# Side-chain changes in a minibinder against SdhE

The target is the FAD assembly factor SdhE from Sterolibacterium.

Target sequence: MNMNPPVLSPGRLRWHSRRALLELDLVLERFWQRQEQDGKPLDDEQAQILGELLQLEDHDLWDMLCGRQAVADPRWQALVATLAKV

Starting binder sequence: SEKLVKKLFKKMLKEAGLPKGGEKYKKEIYKIFLKIEKNKGSPYYSAKLFKEIKMLISSLDDYDEEELIKFWDAGKKVLREIANN

Structure prediction before any mutation:
């Protein structure tokens, strides 16, 4: 039995990356621009983790990216570090 | 003012249109922009209200992500224009 939830498509992930908090929206847009430039697609684990991060409220995600809040799940650390650098 | 919001909303609909199936939310979306205008001194509350629009259009079945992004970008212009006035 597959215990993992379905991985969202890149289009769905990009839509969920659009945020009302403008600073966060800009960071996520820069992330997607880099993904397009590099031509390296997210693997299934990265896509699942991004989908989980995108379910957070804007403040919670932003506070994690800027270092005011600890990364809640160790699995998230690498992607959070990547998002913080864009 | 309500006059400003009505003008901006009409421009948004002309520029981007509503996503497929979104006509049922047209009045609710307009009401949310009215709330944003009435509360524009609170940027986080305005962002919270704008997120309600995202939740409405994300609930649509069979949506095209490009169409939603186009609508979102036009809505961000409305949000900015309200904040500047």
């Amino acid at each position: 039995m597959n215990m993992n939830p379905p991985v969202l498509s890149p289009g769905r992930l990009r839509w969920h990356s659009r945020r009302a908090l403008l600073e966060l929206d800009l960071v996520l847009e820069r992330f997607w621009q880099r993904q397009e430039q590099d031509g390296k697609p997210l693997d299934d684990e990265q896509a699942q983790i991004l989908g989980e991060l995108l379910q957070l409220e804007d403040h919670d995600l932003w506070d994690m990216l800027c270092g005011r809040q600890a990364v809640a799940d160790p699995r998230w650390q690498a992607l959070v570090a990547t998002l913080a650098k864009v | 003012s309500e006059k400003l919001v009505k003008k901006l909303f009409k421009k948004m609909l002309k520029e981007a249109g509503l996503p497929k199936g979104g006509e049922k939310y047209k009045k609710e979306i307009y009401k949310i922009f009215l709330k944003i205008e009435k509360n524009k001194g609170s940027p986080y509350y305005s962002a919270k209200l704008f997120k309600e629009i995202k939740m409405l259009i994300s609930s649509l079945d069979d949506y095209d992500e490009e169409e939603l992004i186009k609508f979102w970008d036009a809505g961000k212009k409305v949000l900015r224009e309200i904040a500047n006035n």

All structures here are computer models, and all binding outcomes are predictions drawn from them rather than measurements.

1. Incorporating I69M is predicted to reduce affinity relative to the starting binder, which serves as the first reference. I69, in the binder's fourth helix, rests against target W15. The methionine candidate cannot be placed reliably on the target, so its contacts are unknown. A flexible chain may support the indole ring less well than branched isoleucine does.

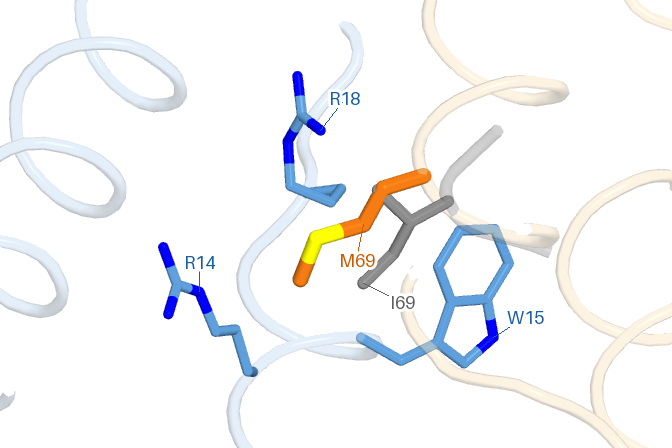
I69M beside target R14, W15 and R18, with the old side chain gray, the new one orange and target residues blue. Only one of the repeated predictions is pictured each time, with dashes for its possible hydrogen bonds; a bond that most other predictions lack is treated as absent in the text.

2. Modeling suggests that, upon F50N, the binder loses affinity for the target. F50, in helix 3, covers A20 in a target loop, and the candidate has no dependable bound structure. A small polar amide is probably a poor substitute for a nonpolar ring against alanine's methyl group.

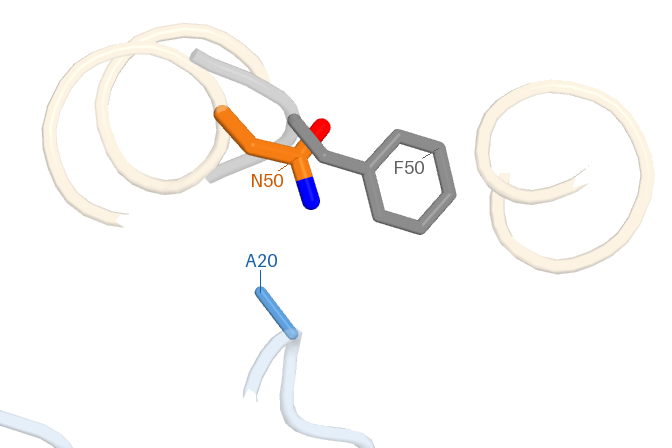
F50N beside target A20.

3. L68V+D73G may render the binder, by prediction, less potent than the reference. Both positions lie in helix 4, where L68 touches target W15 and D73 forms a salt bridge with target R18. The resulting binding mode is uncertain. Valine has less reach, while glycine removes the charge and tends to destabilize helices, so either change could be responsible.

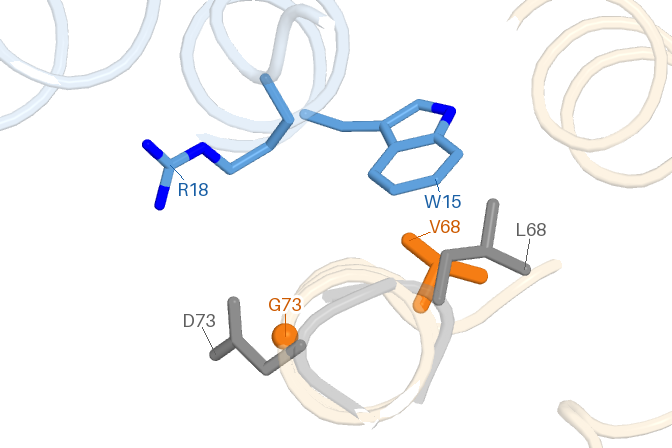
L68V+D73G with target W15 and R18.

4. Under W72Y, computed binding is worse. W72, in helix 4, spans target W15, R18, R19 and A20. No convincing complex emerges with tyrosine, whose single ring plausibly covers too little of this broad patch.

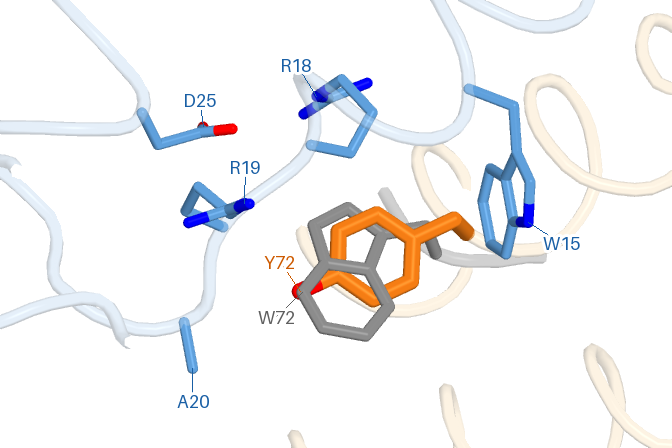
W72Y among target W15, R18, R19, A20 and D25.

5. Carrying I57L, the binder forms a modeled interaction stronger than that of the reference. This helix 3 position lies against target W15 both before and after. Leucine may fit the ring better or favor the helix more, although the contacts do not show which. The candidate becomes the reference.

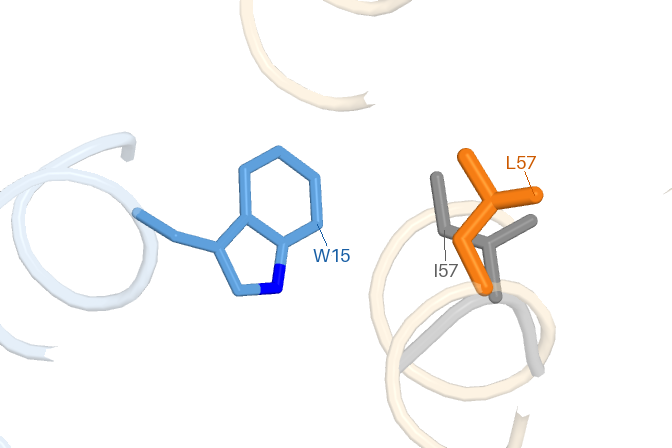
I57L against target W15.

6. Incorporating L56I is expected to boost affinity greatly. Neither residue at this helix 3 position makes lasting contact with the target, so direct contacts cannot explain the gain. An effect on the binder's own packing is one possibility. L56I joins I57L in the reference.

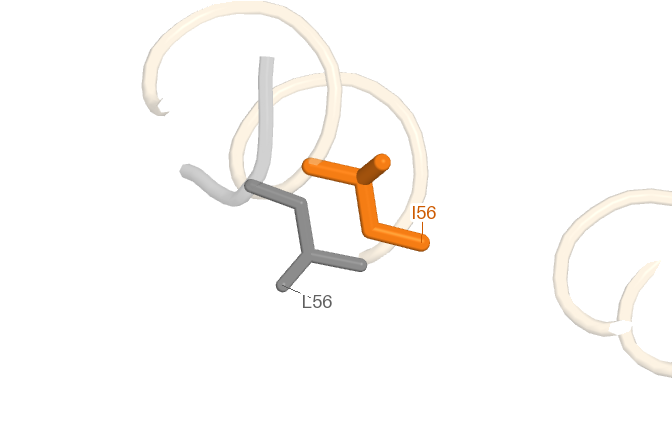
L56I, with no target residue near enough to be drawn.

7. Modeling suggests that, upon E65Q, the binder loses much of its affinity. E65, in helix 4, lies against target G11, R12 and W15, forming both a salt bridge with R12 and a hydrogen bond to its backbone. The candidate's position on the target is unresolved. Because glutamine has nearly the same shape, the missing negative charge is the likely cause.

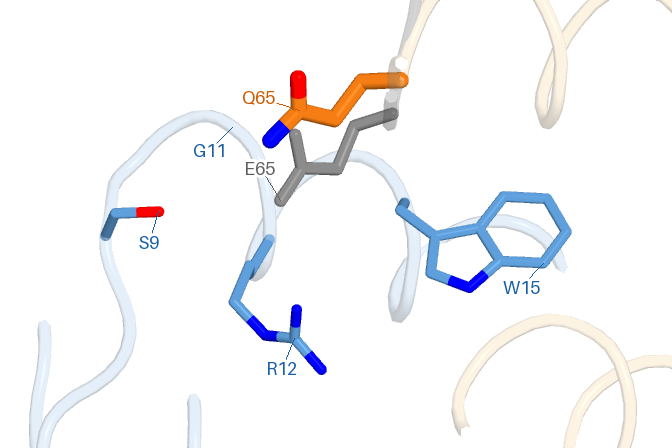
E65Q near target S9, G11, R12 and W15.

8. K54R may render the binder far less potent, according to the model. K54, in helix 3, leans on target W15 and R18 and donates hydrogen bonds to the backbone of H16 and R18, despite the nearby positive charge of R19. Arginine retains those bonds and the W15 contact but no longer packs against R18. Binder I69 also leaves target R14, and binder K76 loses its salt bridge with target E29, although an unfavorable approach of binder D73 to E29 disappears too. The bulkier guanidinium group may shift helix 4 out of position.

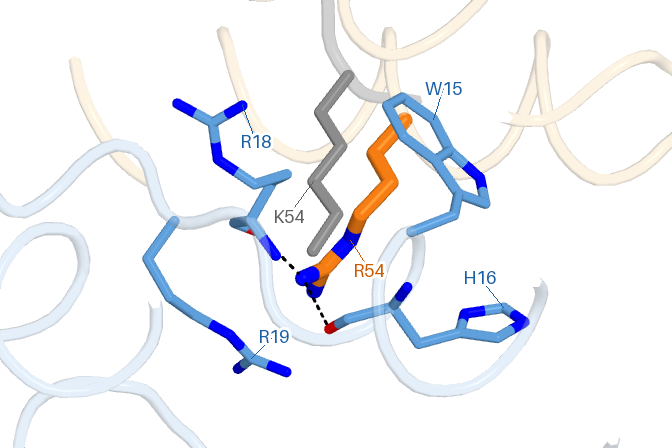
K54R with target W15, H16, R18 and R19.

9. Under I69H, predicted binding is worse. In the current reference, I69 touches target R14, W15 and R18. Histidine keeps both arginine contacts and adds a hydrogen bond to R18, but gives up W15. Binder W72 gains a hydrogen bond to the target R19 backbone, while binder K54 loses its packing on R18 and binder E65 loses its R12 salt bridge and W15 contact. The new polar bonds apparently do not make up for these losses.

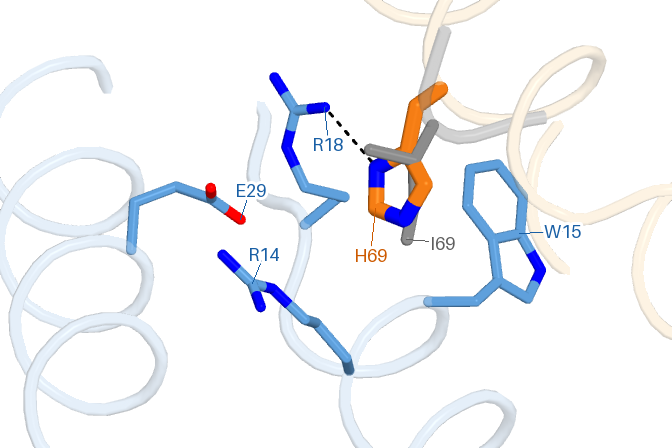
I69H among target R14, W15, R18 and E29.

10. Carrying S58T, the binder is predicted to hold the target more strongly than the reference does. Threonine preserves the hydrogen bond from this helix 3 position to target W15, and Y63, in the following binder loop, gains a backbone hydrogen bond with target R12. The added methyl group may steady the hydroxyl and its surroundings. S58T is carried forward.

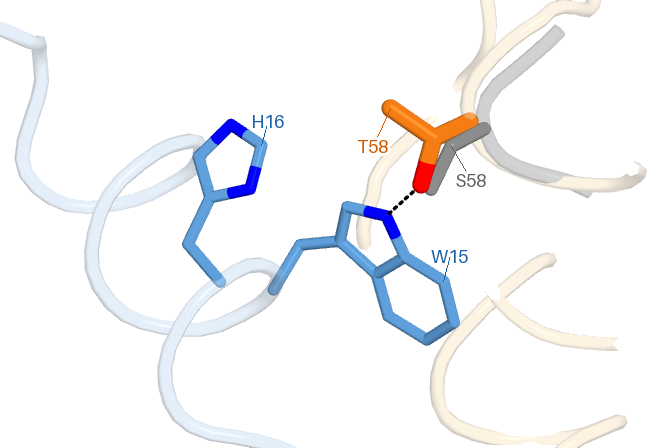
S58T beside target W15 and H16.

11. Incorporating F50N+E65A is predicted to reduce affinity sharply. N50 only grazes target A20, while A65 keeps target G11 but loses W15 and every interaction with R12. Binder A47 also leaves A20, and binder K54 loses its bond to the target H16 backbone while moving away from R19. Both positions have already proved sensitive in the models, so both changes probably contribute.

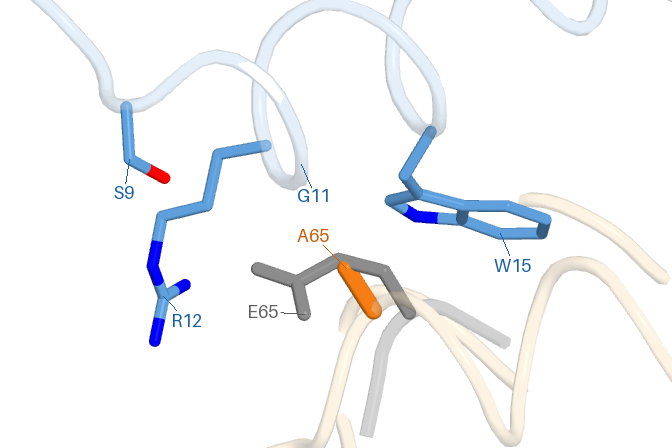
E65A near target S9, G11, R12 and W15.

12. Modeling suggests that, upon L68V alone, the binder suffers a large loss of affinity. Valine scarcely reaches target W15, and binder K54 loses both backbone hydrogen bonds and its proximity to target R19. Binder Y44 meanwhile picks up target L21, W62 and D63. The binder seems to tilt once leucine's support is gone, and these new contacts do not compensate.

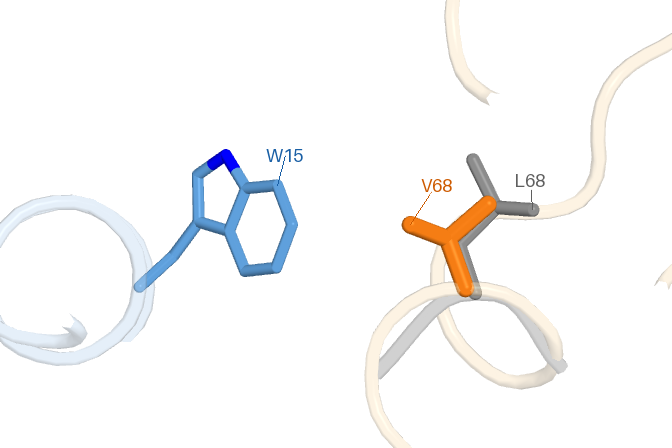
L68V beside target W15, with the old binder superimposed on the new pose.

13. Y44A may leave the binder about equally potent, as modeled. Y44, in helix 3, lies against target H59, whereas alanine makes no persistent contact. The ring therefore appears to contribute little. The reference is unchanged.

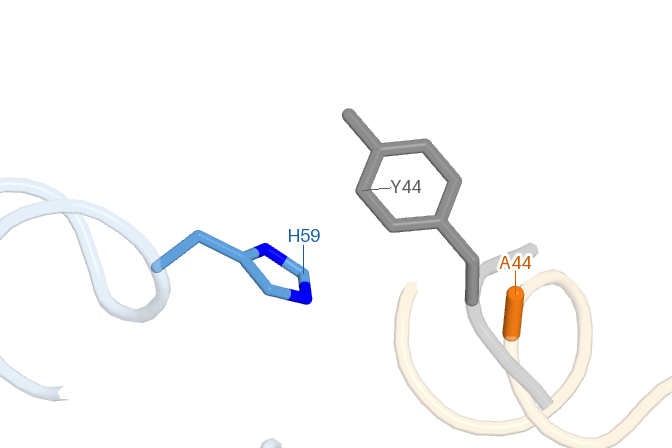
Y44A near target H59.

14. Under K54M, computed binding is much worse. Methionine resembles lysine's aliphatic stem but cannot donate hydrogen bonds to the backbone of target H16 and R18, and the model settles on no trustworthy arrangement. Together with K54R, this suggests that the site needs both a hydrogen-bond donor and lysine's slender shape.

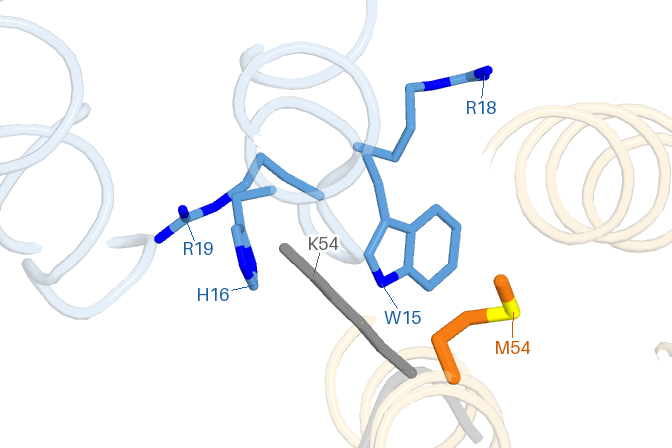
K54M with target W15, H16, R18 and R19, the candidate superimposed on the earlier design's pose.

15. Carrying Y44D+A47V, the binder forms a stronger predicted interaction than the reference. In helix 3, D44 retains only marginal contact with target H59, while V47 extends alanine's contact with target A20 to include L21. Added nonpolar packing is a plausible explanation, but neither change is tested alone, so the credit cannot be divided. Both enter the reference.

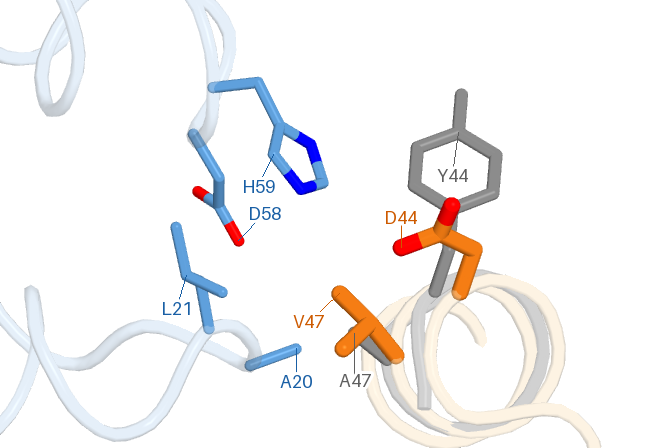
Y44D+A47V with target A20, L21, D58 and H59.

16. Incorporating F50Y is expected to reduce affinity. The ring still covers target A20, but binder K54 exchanges packing on target R18 for H16, and binder K76 loses its contact with target L22 and its salt bridge with E29. The hydroxyl may nudge the helices aside. As with asparagine, a polar group seems ill suited to this position.

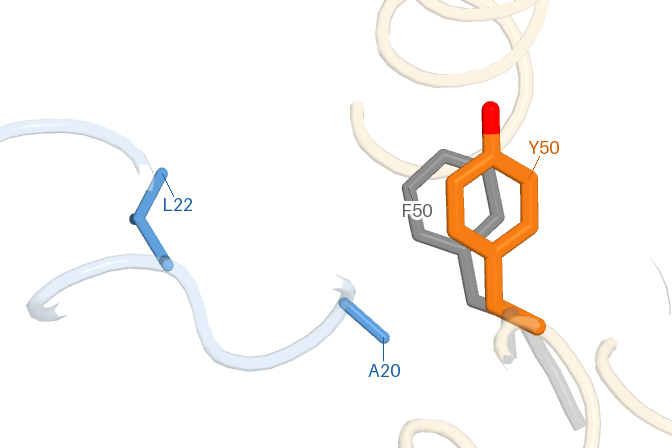
F50Y beside target A20 and L22.

17. Modeling suggests that, upon E65R+E66R, the binder loses a great deal of affinity. R65 still touches target G11, but leaves W15 and sets a positive charge beside R12 in place of the salt bridge and backbone bond. Position 66, also in helix 4, has no stable target contact either way. Binder V47, Y63 and I69 lose contact with target L21, W15 and R14, respectively. Repulsion at position 65 would agree with the other substitutions there, though E66R may contribute.

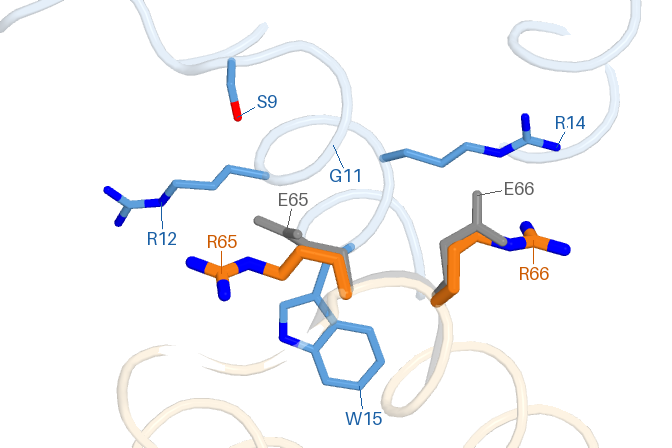
E65R+E66R near target S9, G11, R12, R14 and W15.

The best design overall is candidate 15, carrying Y44D+A47V+L56I+I57L+S58T. Its interface is modeled with confidence, and it is predicted to bind far better than the starting binder.

Final binder sequence: SEKLVKKLFKKMLKEAGLPKGGEKYKKEIYKIFLKIEKNKGSPDYSVKLFKEIKMILTSLDDYDEEELIKFWDAGKKVLREIANN

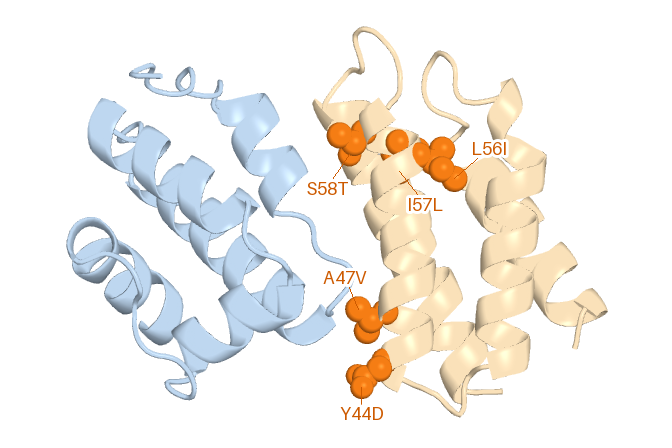
The final complex, with the target pale blue, the binder pale orange and side chains that differ from the start as orange spheres.

The predictions favor a binder that surrounds target W15 with nonpolar side chains from helices 3 and 4: leucine at 57 and 68, isoleucine at 69 and tryptophan at 72, with threonine at 58 supplying a hydrogen bond. Target R12 calls for a negative charge at binder position 65, accompanied by Y63, and the backbone of target H16 and R18 is best served by lysine at 54. Over target A20 and L21, the favored surface is nonpolar, with phenylalanine at 50 and valine at 47, the latter tested only alongside D44. Binder D73 and K76 add salt bridges to target R18 and to D25 and E29, respectively, though their individual value is untested. Position 44 needs no aromatic ring, while isoleucine is strongly preferred to leucine at 56 despite lying outside the interface. The models argue against smaller side chains at 68 or 72, methionine or histidine at 69, polar groups at 50, arginine or methionine at 54, and any loss or reversal of the charge at 65.